The target is a Double Cache domain-containing protein from Ramlibacter. Its binding site combines a short helix, neighboring loops and a pair of strands, offering hydrophobic side chains alongside exposed backbone.

Target sequence: MKTWIRAAMALALTVSAGFAAADTPAEAKAMLAEAHALVVSKGLDGAAADFNAGGKWKHPKAYVVLVNFDGGTLLAHADNPKLAGKSFLEARDASGKAFVQETIANVKSSGESLVDYRWANPTTKKIDNGHLMARRVPGKEAYVAVGYWE

Starting sequence of the 69-residue helical minibinder: SEEELRDFIRFLIEFFKEILKKKGLTEDSSDKEEYKEYLFNFVKYQVISSSDDIDKSLEILKEVFKEMV

Co-folded model of the target and the binder:
């Protein structure tokens, strides 16, 4: 499998050994289901600690984020845990889309969200098409999401 | 490397200038400071998302931005 797919997922310039591309949308859906179940089980703080440790919550083409509605603040980012605590509410993709704002609105409305966004790949210096699949955390003002690329 | 990051930042600045131009925002607008802030914020989120050392990367971003904008 071509390594550029893994590099494209590593907008944070990370490489995870041993991964091969598979049916990425199905893997992302399964990953989101697992991450969502973890948040339900351990609460926001407990799950955030696990997500920020990385491990199975990041792959070359997908990673988990946990986002608080208030301020669009990252509670966790499995690929770059140093982003925890930073607001992405005003972040816009290469087409000007405020993807965090859109995700918050979608999950508040229907409990789920799928947002396409265009993000720079620092390795290839090209704009890749990514996907952000999210679900609302029941009873909380937060969502868990998987960012992934095909 | 630091030089690879500077090159990436230059690419982002030029790319987002073109995006903003297509939306009718240029350096020639009457709100020049707002344009610079908007452009900086676009580039900032791309840089910090891919950064191992966020503080250092932001420092470099500010240097390159000052040179180009």
């Amino acid at each position: 499998m071509k390594t550029w797919i893994r590099a494209a997922m590593a907008l944070a310039l990370t490489v995870s050994a041993g991964f091969a591309a598979a049916d990425t949308p199905a893997e992302a859906k399964a990953m989101l289901a697992e991450a969502h179940a973890l948040v339900v089980s351990k609460g926001l703080d407990g799950a955030a600690a696990d997500f920020n440790a990385g491990g199975k919550w990041k792959h070359p083409k997908a990673y988990v984020v946990l986002v608080n509605f208030d301020g669009g603040t990252l509670l966790a980012h499995a690929d770059n845990p140093k982003l925890a605590g930073k607001s992405f509410l005003e972040a816009r993709d290469a087409s000007g889309k405020a993807f965090v704002q859109e995700t918050i609105a979608n999950v508040k409305s229907s409990g789920e969200s799928l947002v396409d966004y265009r993000w720079a790949n620092p390795t290839t210096k090209k704009i890749d098409n990514g996907h952000l699949m999210a679900r609302r955390v029941p009873g909380k003002e937060a969502y868990v999401a998987v960012g992934y690329w095909e | 490397s630091e030089e690879e990051l500077r090159d990436f930042i230059r690419f982002l600045i030029e790319f987002f200038k073109e995006i903003l131009k297509k939306k009718g925002l240029t350096e020639d607008s009457s709100d020049k400071e707002e344009y610079k802030e908007y452009l900086f914020n676009f580039v900032k989120y791309q840089v910090i998302s891919s950064s191992d050392d966020i503080d250092k990367s932001l420092e470099i971003l500010k240097e390159v931005f000052k040179e180009m904008v």

On helix 1 of the binder, Phe8, Phe11, Phe15, Phe16 and Ile19 cover target Ala94, Ala120, Pro122 and Ile127. Helix 2 runs past target Phe88, Arg92 and Trp119, and the following loop meets Asn80 and Lys82. All structures and binding effects described here are computed, not observed. Each variant is compared with the parent sequence, meaning the best design so far.

Carrying p.Phe16Leu/p.Gln46Leu, the binder forms a predicted interaction weaker than the parent's. In the parent, binder Phe16 rests on target Ala94, while Gln46 lies against target Trp119 and hydrogen-bonds to the Ala120 backbone. Leucine's side chain cannot make that bond, a plausible cost, but the variant has no reliable placement and the mutations cannot be judged separately.

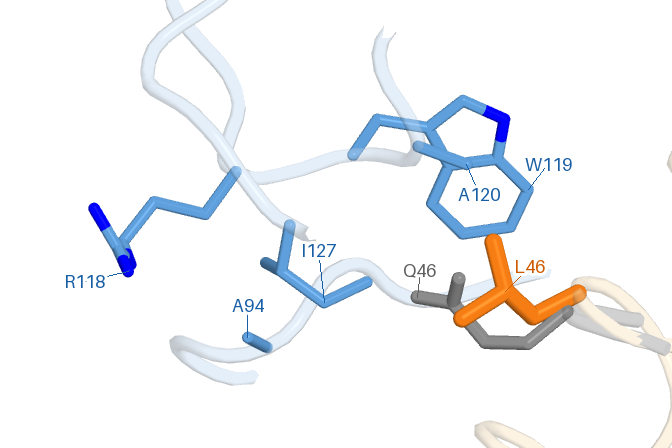
The p.Gln46Leu site with target Trp119, Ala120 and Ile127; in close-ups the old side chain is gray, the new one orange and target residues blue. Here and below, any dashes link polar atoms that lie close in one sampled model; the discussion ignores those that don't recur across predictions.

In terms of binding, p.Ser50Ala presumably leaves the binder on par with the parent, which is retained. Either residue at this helix 2 position touches target Pro122, so the serine hydroxyl seems to contribute little.

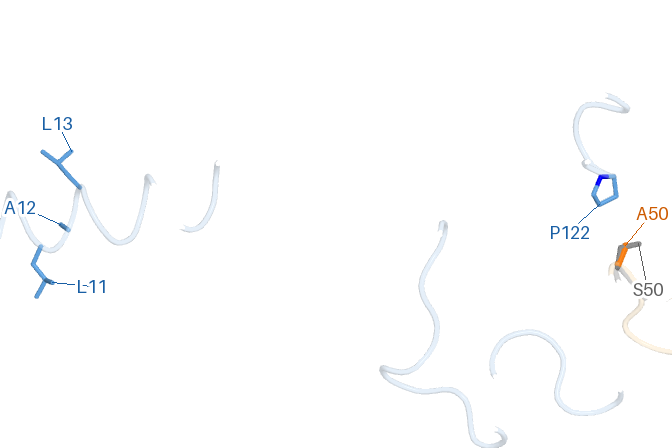
The p.Ser50Ala site with target Pro122, Leu11, Ala12 and Leu13.

By the model's reckoning, p.Phe8Val/p.Gln46Glu is a weaker binder than the parent. Its position on the target is uncertain. Valine may be too short to replace binder Phe8 against target Ala120 and Pro122, and glutamate, unlike glutamine, cannot donate a hydrogen bond to a backbone carbonyl.

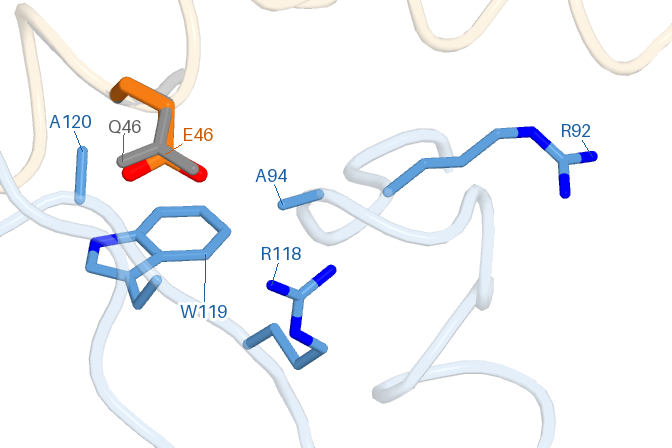
The p.Gln46Glu site with target Arg118, Trp119 and Ala120, the variant laid onto the earlier design's pose.

The takeaway for p.Asp7His/p.Phe16Tyr/p.Tyr38Gln/p.Asp53Tyr is that predicted binding deteriorates. Binder Asp7, Tyr38 and Asp53 only graze target Lys125, Arg92 and Lys82, respectively, whereas Phe16 sits against Ala94. An added hydroxyl may suit that nonpolar contact poorly, but without a dependable complex the cause stays open.

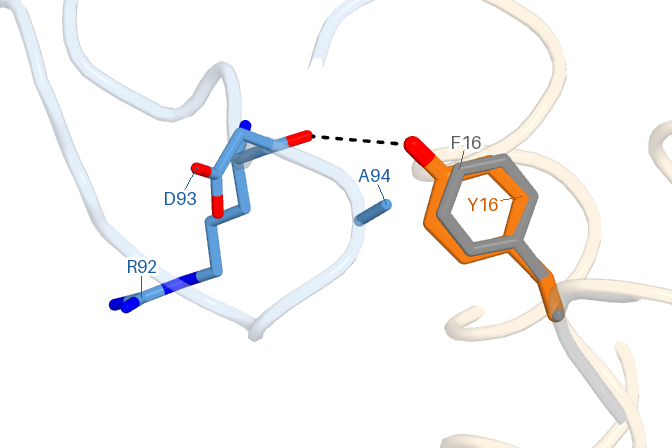
The p.Phe16Tyr site with target Arg92, Asp93 and Ala94.

With p.Ile19Glu, the modelled interaction is stronger than the parent's. Isoleucine on helix 1 leans on target Ala94; glutamate hardly reaches it, and binder Phe11 also leaves target Ile127. The gains appear on helix 2, where Asn41 hydrogen-bonds to the target Glu90 backbone, and Tyr45 touches and Ser49 hydrogen-bonds to target Trp119. The benefit may therefore be indirect, with a polar edge residue letting the binder settle differently. This variant becomes the parent.

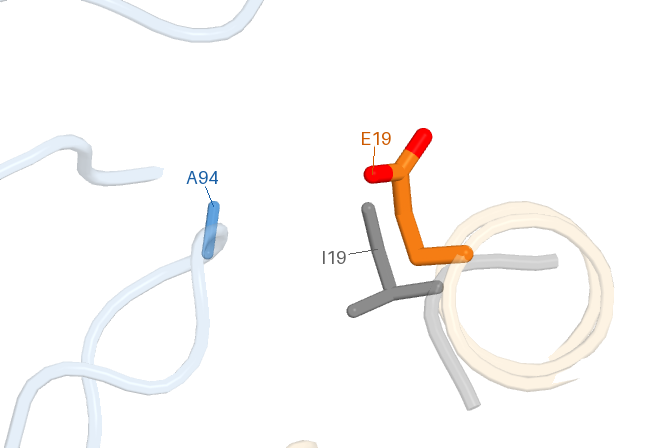
The p.Ile19Glu site with target Ala94.

The pair p.Phe8Trp/p.Phe15Tyr presumably makes the binder inferior to this new parent. Binder residue 8 still meets target Ala120, Asn121 and Pro122, and residue 15 still meets Ala94 and Ile127. Binder Phe11, however, loses its hold on target Lys125. The larger rings gain no partners and may disturb their neighbor, though the contacts explain little.

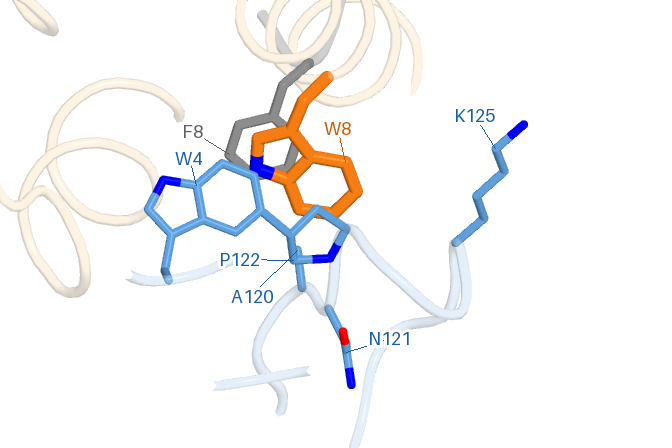
The p.Phe8Trp site with target Ala120, Asn121, Pro122 and Lys125.

The model rates p.Phe8Gln/p.Phe15Trp/p.Lys23Ser/p.Phe42Tyr a far weaker binder than the parent. Binder Gln8 abandons the target Ala120–Pro122 patch and just brushes Lys125, Trp15 loses target Ile127, and Tyr42 loses Gly96. Ser23 lacks the lysine's reach and forfeits its hydrogen bond to the target Ser95 backbone. Contacts with target Trp119 and Lys125 also fade elsewhere, suggesting that both helices loosen.

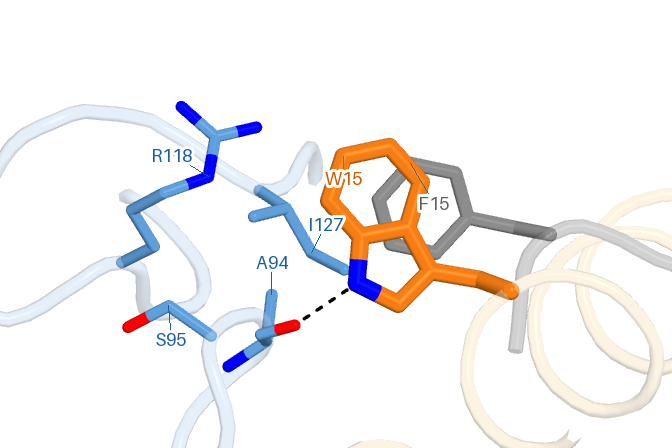
The p.Phe15Trp site with target Ala94, Ser95, Arg118 and Ile127.

For p.Phe11Tyr/p.Tyr35Phe, predicted binding holds steady, and the parent stays. Binder residue 35 makes no lasting contact either way. Tyr11 moves from target Lys125 to Lys126 and Ile127, hydrogen-bonding to the latter's backbone. As the binder repositions, its Leu12 gains target Ile127, but Phe8 trades Asn121 and Pro122 for Lys125, and Phe42 trades Arg92 for Asp93. Gains and losses apparently cancel.

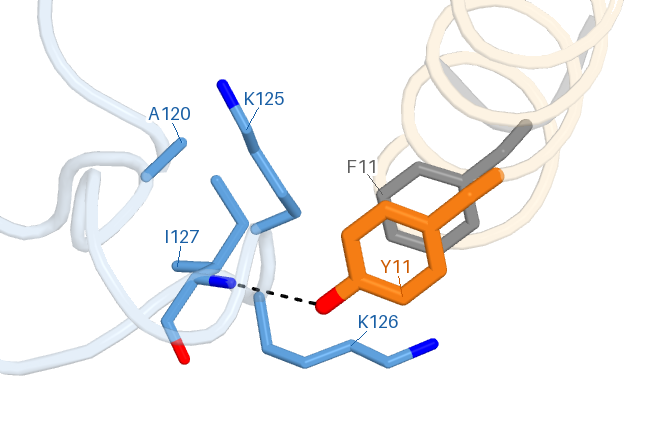
The p.Phe11Tyr site with target Lys125, Lys126 and Ile127.

Carrying p.Ile54Leu, the binder is expected to hold the target more weakly than the parent does. Both isomers, on helix 3, touch target Lys82 and Leu83. Yet the hydrogen bonds from binder Asn41 to target Glu90, and from Gln46 and Ser49 to target Trp119, disappear, although binder Phe11 regains Ile127. Leucine's different branching may nudge helix 2 out of alignment.

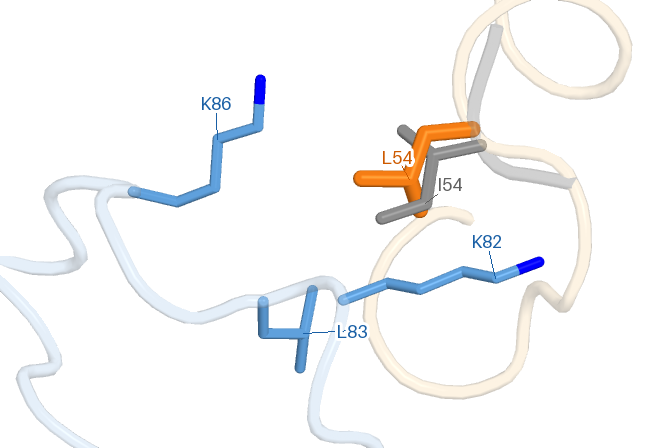
The p.Ile54Leu site with target Lys82, Leu83 and Lys86.

As a binder, p.Tyr45Ile is presumably far inferior to the parent. Tyr45, on helix 2, spreads across target Phe88, Glu90, Ala91 and Trp119 and hydrogen-bonds to the Ser87 backbone. Isoleucine offers neither the broad ring nor the hydroxyl, and no convincing complex emerges. Since this mutation stands alone, it marks Tyr45 as a likely anchor.

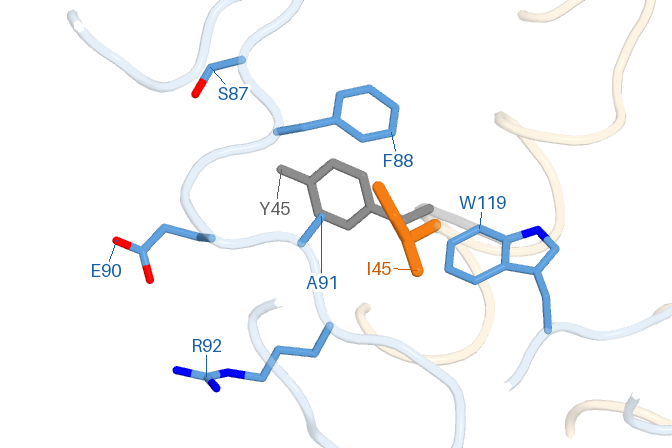
The p.Tyr45Ile site with target Ser87, Phe88, Glu90, Ala91 and Trp119.

By the model's reckoning, p.Phe11Tyr/p.Phe15Tyr/p.Phe42Leu/p.Ser50Lys is a stronger binder than the parent. Binder Tyr11 again bonds to the target Ile127 backbone, and Tyr15 keeps Ala94 and Ile127 while adding a hydrogen bond to target Arg118. Lys50 reaches target Ala120 and bonds to its backbone, where serine only skimmed Asn80 and Pro122. Leu42 keeps target Arg92 but releases Gly96.

The binder also moves, bringing its Leu12 onto target Ile127 and Ser49 onto Phe88. Its Phe8 exchanges Asn121 and Pro122 for Lys125, and Asn41 loses its bond to Glu90. Each tyrosine has appeared before in a variant that brought no gain, so the benefit may depend on the combination. All four mutations are carried forward.

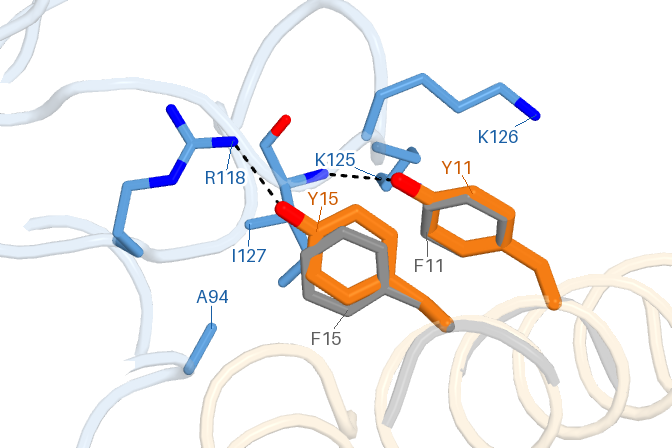
The p.Phe11Tyr/p.Phe15Tyr sites with target Arg118, Lys126 and Ile127, the old binder laid onto the new pose.

With p.Tyr11Leu/p.Asp31Glu/p.Ser49Asp/p.Lys50His, predicted binding deteriorates sharply. Binder Leu11 loses the tyrosine's contacts with target Lys126 and Ile127, while residue 31 stays clear of the target. His50 preserves the Ala120 bond and adds Pro122. Asp49 swaps a backbone bond to target Asn80 for bonds to His77 and Trp119. Those may not repay the loss of Tyr11 or the cost of placing a charge among aromatic rings.

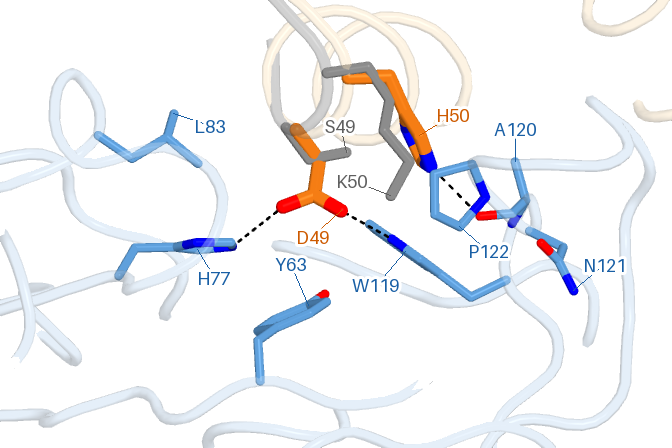
The p.Ser49Asp/p.Lys50His sites with target His77, Trp119, Ala120 and Pro122.

Carrying p.Leu12Ile/p.Tyr38Asn/p.Tyr45Glu/p.Ser49Thr, the binder forms a much weaker predicted interaction than the parent and cannot be placed reliably. The original residues touch target Ile127 (Leu12), Arg92 (Tyr38) and Phe88 (Tyr45 and Ser49). Replacing the Tyr45 ring with a charge is the leading suspect, given the isoleucine result, though the other mutations may contribute.

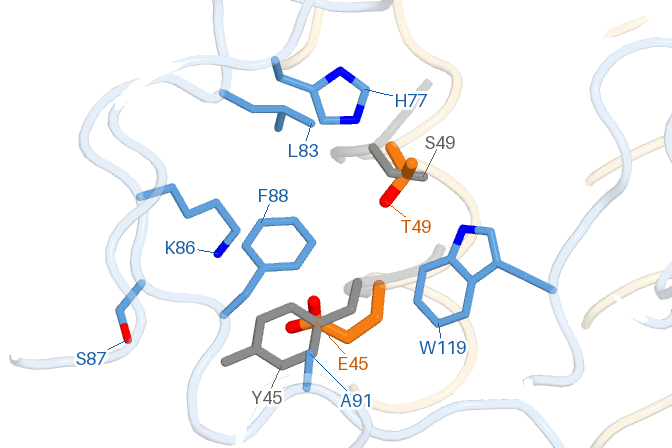
The p.Tyr45Glu/p.Ser49Thr sites with target Phe88, Ala91 and Trp119.

In terms of binding, p.Tyr11Asp/p.Ile48Leu presumably leaves the binder far below the parent. No trustworthy arrangement is found. Aspartate probably cannot span the gap that binder Tyr11 bridges to target Lys126 and Ile127. Binder Ile48 lies against target Phe88 and bonds through its backbone to Asn80, so leucine could alter that fit too.

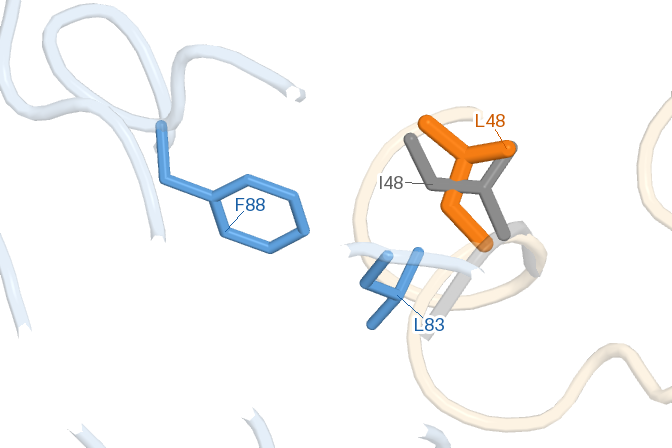
The p.Ile48Leu site with target Leu83 and Phe88.

The model judges p.Phe16Leu/p.Asp52Asn a far stronger binder than the parent. Binder Leu16 keeps target Ala94 and also reaches Ile127, while Tyr15 lets go of Ala94. In the loop, Asn52 only brushes target Lys82, losing the aspartate's backbone hydrogen bond. Leucine may fit the nonpolar patch better than a flat ring, but these modest changes do not fully explain so large a gain, and removing a charge may matter too. The result hints that Leu46 was the liability when Leu16 first appeared, albeit in a different parent. Both mutations are kept.

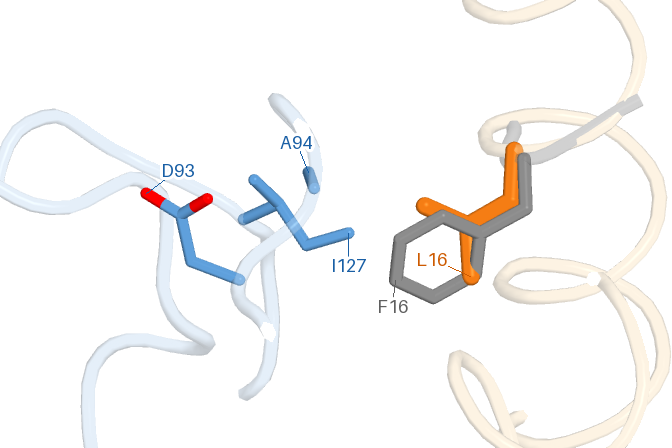
The p.Phe16Leu site with target Asp93, Ala94 and Ile127.

The takeaway for p.Leu12Phe is that predicted binding holds steady. The ring keeps target Ile127 and adds Ala120, but binder Phe8 loses Ala120, so one residue seems merely to replace another there. Small gains at target Ser95 and Ile127 come with binder Ser49 leaving Phe88. The parent is retained.

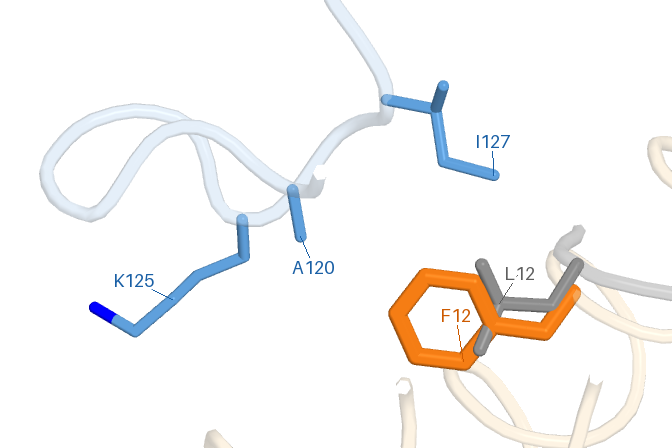
The p.Leu12Phe site with target Ala120, Lys125 and Ile127.

The best design overall is thus p.Phe11Tyr/p.Phe15Tyr/p.Phe16Leu/p.Ile19Glu/p.Phe42Leu/p.Ser50Lys/p.Asp52Asn, with a confidently modelled interface and far better predicted binding than the start.

Final sequence: SEEELRDFIRYLIEYLKEELKKKGLTEDSSDKEEYKEYLFNLVKYQVISKSNDIDKSLEILKEVFKEMV

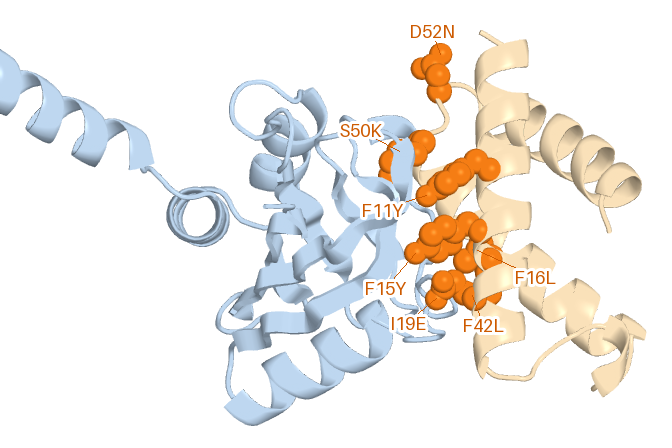
The whole final complex, with the target pale blue, the binder pale orange and side chains that differ from the start as orange spheres.

The predictions favor a binder that surrounds target Ile127 and Ala94 with well-fitted hydrophobic side chains and adds hydrogen bonds around them. On helix 1, that means phenylalanine at 8 against target Ala120, leucine or phenylalanine at 12, and leucine at 16. Tyrosines at 11 and 15 supply both rings and bonds, to the target Ile127 backbone and Arg118, while Lys23 reaches the Ser95 backbone. Position 19 does better with glutamate than isoleucine.

On helix 2, the clearest preference is for Tyr45 over target Phe88, Glu90 and Ala91, supported by Ile48 and a small Ser49. Gln46 and Lys50 bond to the target Ala120 backbone, Tyr38 and Leu42 flank target Arg92, and Ser49 and Ser51 hold Asn80 through backbone hydrogen bonds.

The predictions argue most directly against isoleucine at binder position 45 and leucine at 54. More tentatively, since these mutations come in groups, they disfavor losing the ring at 8 or 11, tryptophan at 8 or 15, replacing Gln46, and acidic residues at 45 or 49.